Nanobody design against BcsD

The target was the cellulose biosynthesis protein BcsD from Halomonadaceae.

Target sequence: MTNPNVDTQTYLAYYTQDHCSPQWQRFLTLMFDELLTQADHEGATGFLRHIGSRLAAEWPLGEYDTLEALERSVNDALRQLDWGWVAIRPQDNHLVIQHYAFPIPSTSETSLEQSFQAVSAVLEGVYSTWINEQGGSEKTPLRCVDTNVTLRSLTFHYGR

Starting nanobody, numbered sequentially along the chain: EVQLVESGGGLVQAGESLRLSCAASGSIRAIYEVGWYRQPPGKQREGVAAIKHRGILEYAESVKGRFAISKANAKNTVYLQMNSLRPEDTAVYYCKVKTLFPDYWGQGTQVTVSS

Backbone model:
């Protein structure tokens, strides 16, 4: 609750109760489960990352002079997708992207964990592609470094 | 190739003011911090003032209350207003722009404050 987005926890509770579409929950839960159980983990995450990359390539943000303007553009896109929002924080050696309120599909606690893994991979592809649009190197890694199942949040690092 | 160009340096007497400017020769994308550094004679380069992500201002303790950093968005120019200058403020002043990618440095401008 010391996060500058105190409303974030309120949004997470509301979002998980009222705004996760039954179509999203049921279909994607089964899709992620099947993918993660029928392929090895590296193959499954690689495929999902590629899907994310494709989605971002079809939804280009444009170029921005400031990180703040880029952050606003990302949030505008996420709002249109109903995928929550991000707070982007630069650090000395990397960029931190905190993603809140993604509609993580689940029908059980087990499927929730799997869905976090799948969504993490998709978003790695999305953010890599959007950041590279600004002129970044494809060699610079972007990876999910933390998920908070209770808060329904994901943390990514760009760089390192 | 984009270059940062500082101007406004010079020789002044203690207690006087100077205003430094920093302009980019071209477009720089994904900027998250702009700032000023200085290198006093025979010492290491040190941070002076910065406009951080989301506009948070940061100053070295030695310049708080005397220096003010600002940005003119329409001109893509960063300023450092230096008031109540002291001989210990004598240094080469550099502007720096941090982006998601490489940082950019200016060539520096000399500020000399005589006692």
């Amino acid at each position: 609750m010391t996060n500058p987005n105190v409303d974030t926890q309120t949004y997470l509770a509301y979002y998980t109760q009222d705004h996760c579409s039954p179509q999203w929950q049921r279909f994607l839960t089964l899709m992620f489960d099947e993918l993660l159980t029928q392929a090895d983990h590296e193959g499954a995450t690689g495929f999902l990352r590629h899907i994310g990359s494709r989605l971002a390539a079809e939804w280009p943000l444009g170029e921005y002079d400031t990180l703040e303007a880029l952050e606003r553009s990302v949030n505008d896109a996420l709002r249109q997708l109903d995928w929550g929002w991000v707070a982007i924080r630069p650090q000395d050696n990397h960029l931190v992207i905190q993603h809140y309120a993604f509609p993580i599909p689940s029908t059980s606690e087990t499927s929730l964990e799997q869905s976090f893994q799948a969504v993490s991979a998709v978003l790695e592809g999305v953010y890599s592609t959007w950041i590279n649009e600004q002129g970044g190197s494809e060699k610079t890694p972007l990876r999910c470094v933390d998920t908070n199942v209770t808060l329904r949040s994901l943390t990514f690092h760009y760089g390192r | 190739e984009v270059q940062l160009v500082e101007s406004g340096g010079g020789l002044v007497q203690a207690g006087e003011s100077l205003r430094l400017s920093c302009a980019a020769s071209g477009s720089i994308r994904a900027i998250y911090e702009v700032g000023w550094y200085r290198q006093p004679p025979g010492k290491q380069r040190e941070g002076v003032a910065a406009i951080k992500h989301r506009g948070i201002l940061e100053y070295a303790e030695s310049v708080k209350g005397r220096f003010a950093i600002s940005k003119a968005n329409a001109k893509n120019t960063v300023y450092l207003q230096m008031n109540s200058l002291r001989p210990e403020d004598t240094a080469v002043y550099y502007c720096k722009v941090k982006t998601l990618f490489p940082d950019y440095w200016g060539q520096g401008t000399q500020v000399t404050v005589s006692s």

All structures and binding effects described here were predicted by computation, and none was measured.

The first mutant, R29A/I31L/R54Y, was made with the starting design as the template. Binder Arg29 and Arg54 had formed salt bridges with target Glu63 and Glu71, respectively, and Ile31 had made backbone hydrogen bonds to target Asp65 and Leu67. The predicted outcome was a large loss of affinity. No reliable pose emerged, plausibly because both charge pairs were removed at once.

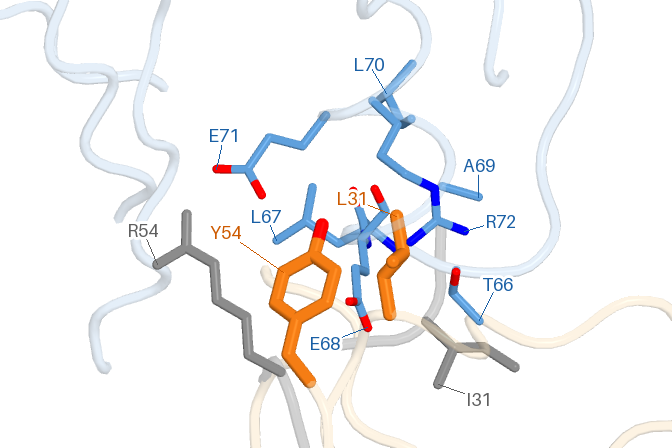
R54Y and I31L laid onto the template's pose near target Leu67, Glu68 and Glu71, with old side chains gray, new ones orange and target residues blue. Each close-up shows one of several predicted models, with close polar atoms joined by dashes; the discussion ignores those that don't recur across predictions.

R29M/Y32N replaced the same arginine along with Tyr32, which had rested on target Leu67 and Pro90. Benchmarked against the template, it ranked far lower for predicted binding and could not be placed with confidence. Methionine is long but cannot pair with Glu63, although the Tyr32 swap may also have contributed.

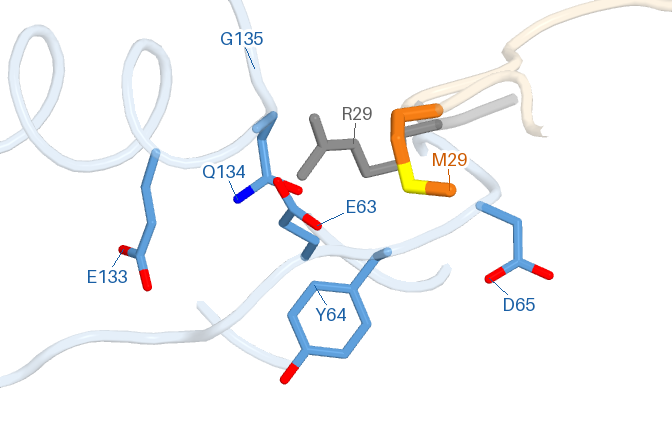
R29M beside target Glu63, Asp65 and Gln134.

Y32D/R54K/T99A changed that tyrosine, the arginine paired with target Glu71, and Thr99, which had no stable target contact. The combination was predicted to favor binding and became the template. Asp32 still lay against Leu67 and Pro90, so an aromatic ring was not required there. Lys54 kept the Glu71 bridge and added packing on target Glu68, while Ala99 remained unengaged. Elsewhere, binder Arg29 reached target Gln134 and binder Lys98 engaged target Gln91 and Asp92, as Leu100 and Phe101 in CDR3 lost some packing. The gain could not be assigned to any one swap.

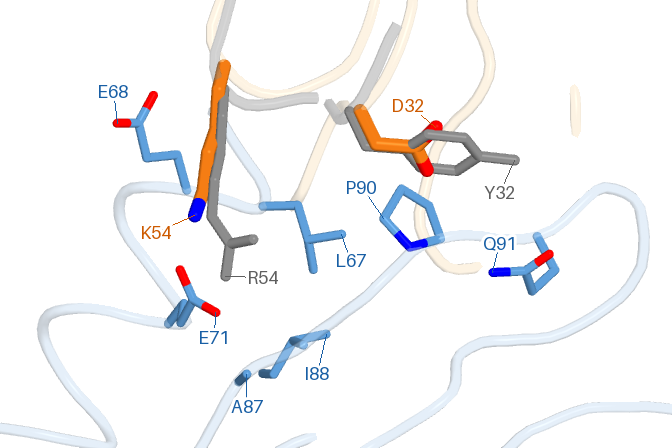
Y32D and R54K with target Leu67, Glu68, Glu71 and Pro90.

In H53F/F101R, the outgoing His53 of CDR2 had lain across target Leu67, Glu68 and Pro90, while Phe101 had only grazed target Gly136, Ser137, Thr140 and Tyr158. This mutant was expected to surpass the template, and it was carried forward. Phe53 covered the same patch, whose leucine and proline probably suited a less polar ring. Arg101 hydrogen-bonded to the backbone of target Gly135. Binder Asp32 also gained a salt bridge with target Arg160, perhaps offsetting the approach of binder Lys98 to that same positive charge. The hydrogen bond from Lys98 moved to the Asp92 backbone.

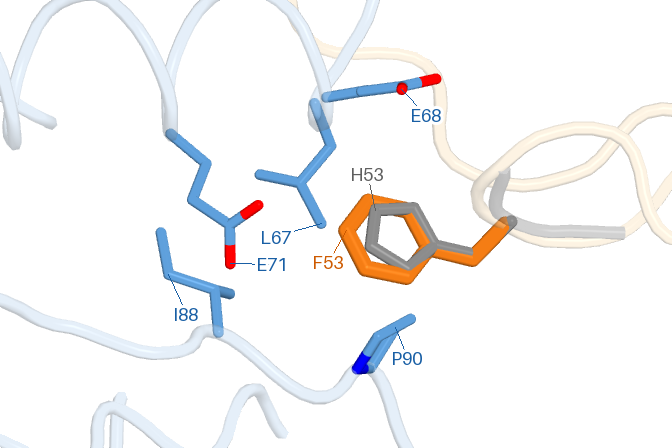
H53F against target Leu67, Glu68 and Pro90.

K52L/P102G altered a CDR2 lysine and a CDR3 proline, neither in sustained contact with the target. It was modelled as much the weaker binder, with no dependable pose. Lost contacts could not explain this, though an indirect effect on loop shape or overall charge was possible.

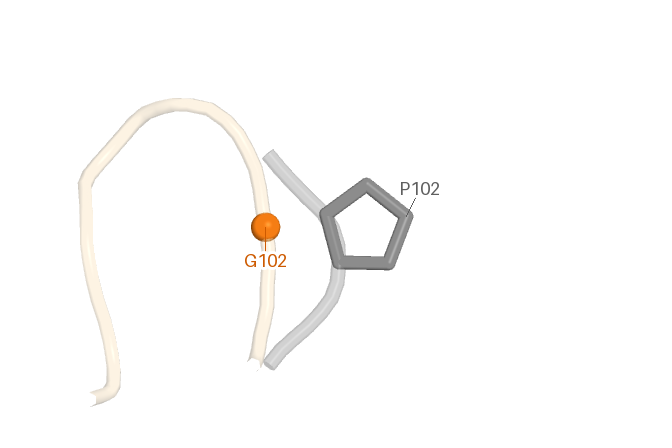
P102G laid onto the template's pose, with no target residue near enough to draw.

R29F/I31V returned to CDR1, where Arg29 had paired with target Glu63 and leaned on Gln134, and Ile31 had bonded to the backbone of Asp65 and Leu67. Bearing these swaps, the nanobody was predicted to bind far less strongly, and its placement was uncertain. Valine has the same backbone groups as isoleucine, making the missing positive charge the likelier cause.

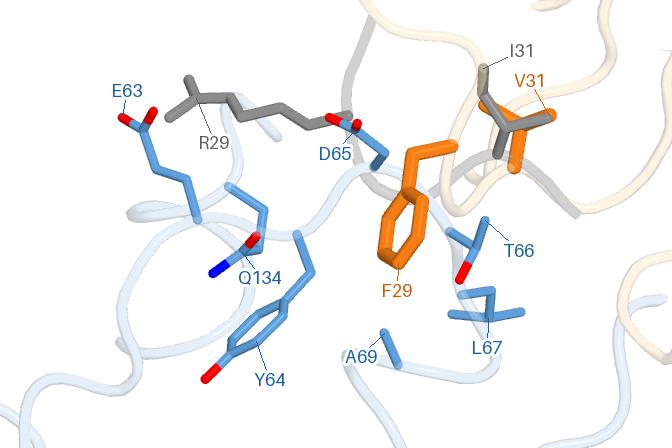
R29F and I31V laid onto the template's pose beside target Glu63, Asp65 and Leu67.

F53H/A99T/R101W restored two starting residues and put tryptophan at 101. In the template, Phe53 had covered target Leu67, Glu68 and Pro90, the Ala99 backbone had bonded to target Arg160, and Arg101 had bonded to Gly135. The prediction was a large loss of affinity. His53 kept the packing and added a hydrogen bond to the backbone of target Ile88, while Trp101 spread over Gln134, Gly135 and Gly136 and bonded to Tyr158. However, Thr99 disengaged, the Asp32 bridge disappeared, and binder Arg29 and Ala30 lost packing. The new contacts apparently did not make up for these losses, particularly those at Arg160.

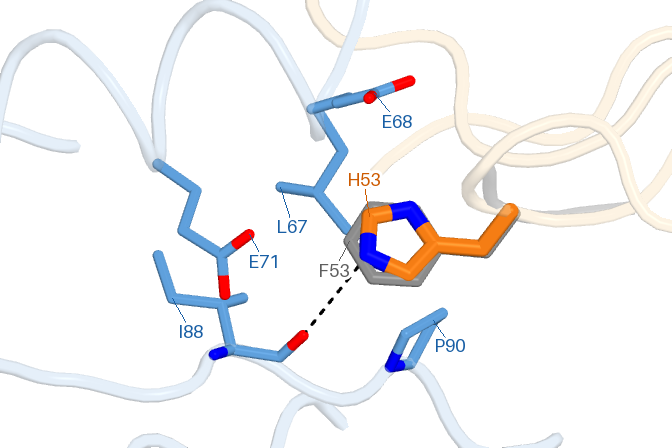
F53H with target Leu67, Glu68, Ile88 and Pro90.

A30S/L100F enlarged two binder residues. Ala30 had made backbone hydrogen bonds to target Tyr64 and Asp65 and touched Leu67, and Leu100 had sat against target Ile131, Gln134, Gly136 and Tyr158. The mutant ranked far below the template for computed binding. Ser30 preserved the alanine's contacts. Phe100 left Gly136 and reached target Leu67, Leu70 and Leu95, while Arg101 lost its bond to Gly135. The larger ring may have displaced CDR3, although a cost from the polar serine could not be excluded.

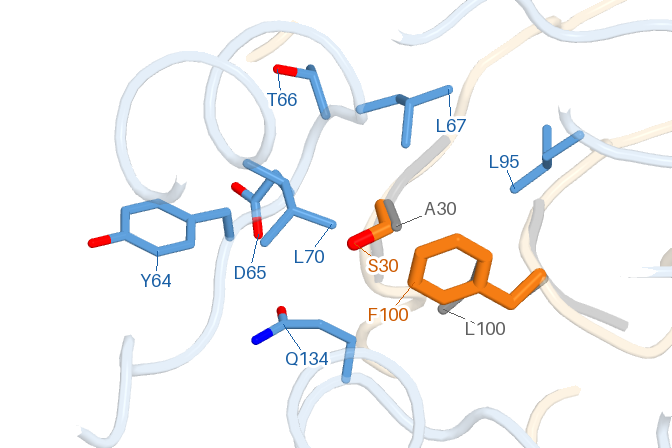
L100F and A30S among target Asp65, Leu67, Leu70, Leu95 and Gln134.

R29F/L100H replaced the arginine paired with target Glu63 and the leucine lodged by target Ile131 and Tyr158. The pair was predicted to be strongly unfavorable for binding and gave no trustworthy pose. Besides removing the salt bridge, it offered a polar ring to a largely hydrophobic site, and either could have been responsible.

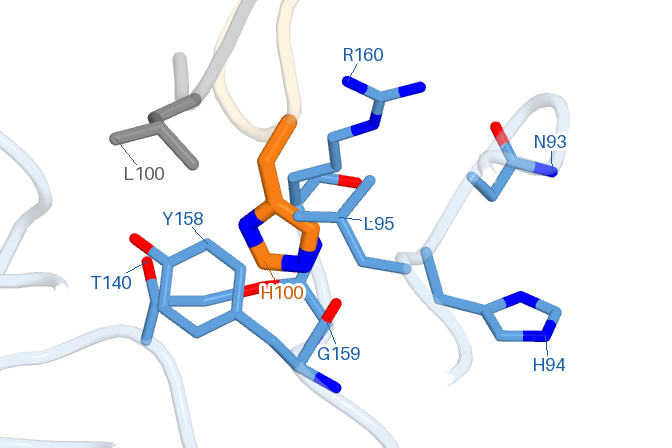
L100H laid onto the template's pose near target Leu95, Tyr158 and Arg160.

D32V/K54H removed the binder charges paired with target Arg160 and Glu71, respectively. The mutant was expected to fall far short of the template. Val32 still touched target Leu67 and Pro90, and His54 lay against Glu68 and made a backbone hydrogen bond to it, but both salt bridges were gone. Packing alone seemed a poor replacement for complementary charge.

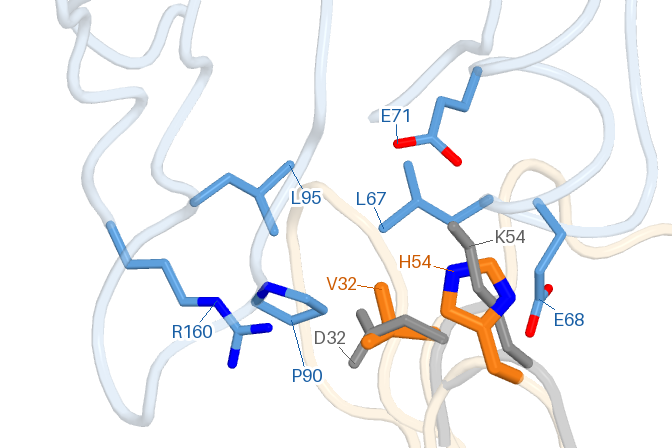
D32V and K54H with target Leu67, Glu68, Glu71, Pro90 and Arg160.

R29L/D32T changed the CDR1 partners of target Glu63 and Arg160. It was computed to be a much weaker binder. Leu29 retained the packing on Glu63 and Gln134, and Thr32 that on Leu67 and Pro90, but neither could form a salt bridge. Binder Lys98 also lost its bond to Asp92. Here too, the charges appeared to matter more than the surface covered.

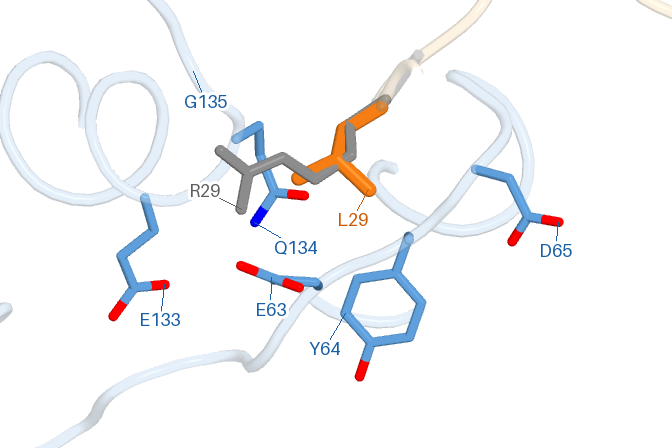
R29L beside target Glu63, Asp65 and Gln134.

A30F/K54Y put aromatic rings in place of the alanine held against the backbone of target Tyr64 and Asp65 and the lysine paired with Glu71. With these swaps, the nanobody was predicted to bind far less strongly, and no convincing complex was found. Phenylalanine may have crowded the close backbone pairing, while tyrosine could not supply the charge for Glu71.

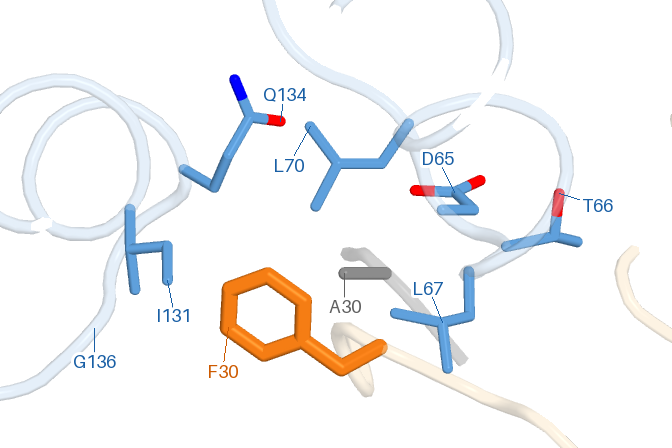
A30F near target Asp65, Leu67, Leu70 and Gln134.

K98Y/L100Q altered two CDR3 residues. Lys98 had bonded to the backbone of target Asp92, close to Arg160, and Leu100 had occupied the site by Ile131 and Tyr158. The predicted result was a steep drop in affinity, without a settled pose. Any relief of repulsion from Arg160 was probably outweighed by losing the lysine's hydrogen bond, placing a polar amide in a greasy site, or both.

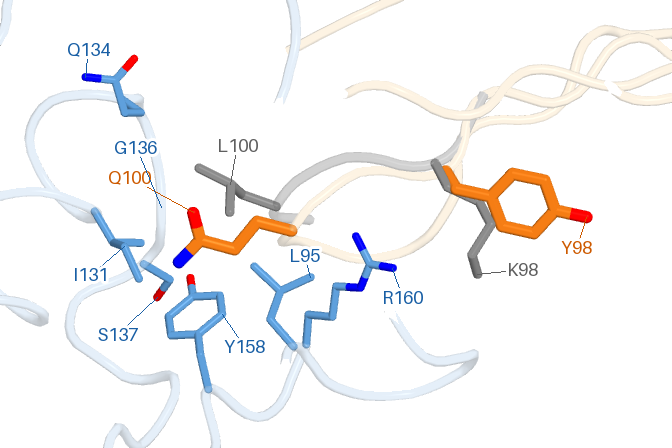
L100Q and K98Y laid onto the template's pose near target Ile131, Tyr158 and Arg160.

I56T/P102G changed Ile56 in CDR2 and Pro102 in CDR3, neither of which had a lasting target contact. It ranked above the template for predicted binding and replaced it. Thr56 remained out of contact and Gly102 only brushed target Arg160, so the contacts did not account for the gain. Because glycine was tolerated here, K52L became the likelier cause of the earlier K52L/P102G loss.

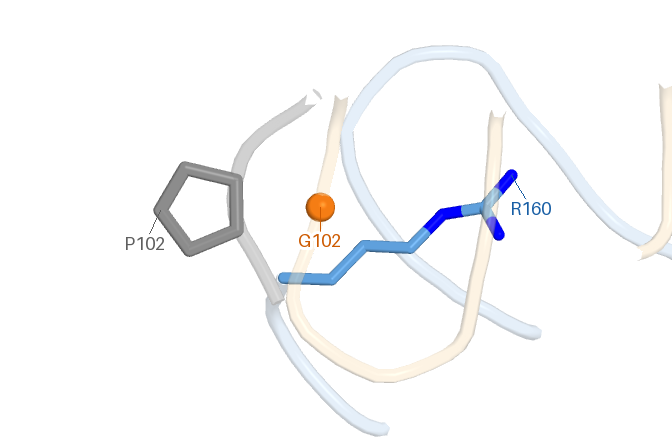
P102G near target Arg160.

I28Y/K98H replaced Ile28, which had skimmed target Asp65, and Lys98, still bonded to the Asp92 backbone beside Arg160. It was predicted to be unfavorable for binding. Tyr28 made only glancing contact with target Tyr64 and Asp65, and His98 rested on Asp92 without the hydrogen bond. That bond may have been worth more than removing the repulsion, though the swaps were not tested separately.

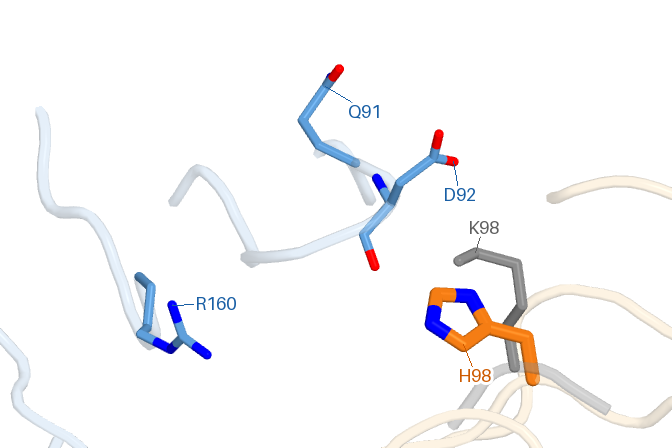
K98H with target Gln91, Asp92 and Arg160.

The best design overall was the I56T/P102G mutant, which carried Y32D/H53F/R54K/I56T/T99A/F101R/P102G relative to the start. It was predicted to bind far better than the starting nanobody, with a confidently modelled interface.

Final sequence: EVQLVESGGGLVQAGESLRLSCAASGSIRAIDEVGWYRQPPGKQREGVAAIKFKGTLEYAESVKGRFAISKANAKNTVYLQMNSLRPEDTAVYYCKVKALRGDYWGQGTQVTVSS

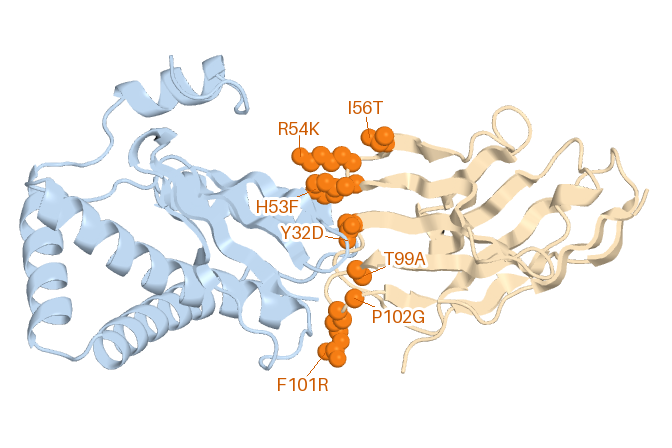
The final complex, with the target pale blue, the binder pale orange and side chains that differ from the start shown as orange spheres.

The predictions favored matched charges around a compact hydrophobic contact. On the binder, that meant Arg29 facing target Glu63 and Asp65, a positive residue at 54 facing Glu71, and Asp32 facing Arg160. In CDR1, the small Ala30 and its neighbor Ile31 paired with the target backbone at Tyr64, Asp65 and Leu67, and in CDR2, Phe53 covered Leu67 and Pro90. In CDR3, the favored set was the medium-sized, nonpolar Leu100 against target Ile131 and Tyr158, with Lys98 and Arg101 bonding to the backbone of Asp92 and Gly135, and the Ala99 backbone bonding to Arg160.

Every mutant was a combination of swaps, so these preferences remained inferences. The predictions argued most consistently against neutral residues at 29 and 54, and against giving up the charge at 32 once its bridge had formed. They also disfavored larger residues at 30, aromatic or polar ones at 100, and replacing Lys98 or, less clearly, Lys52. Extra packing did not improve predicted binding when it came at the cost of the existing salt bridges and hydrogen bonds.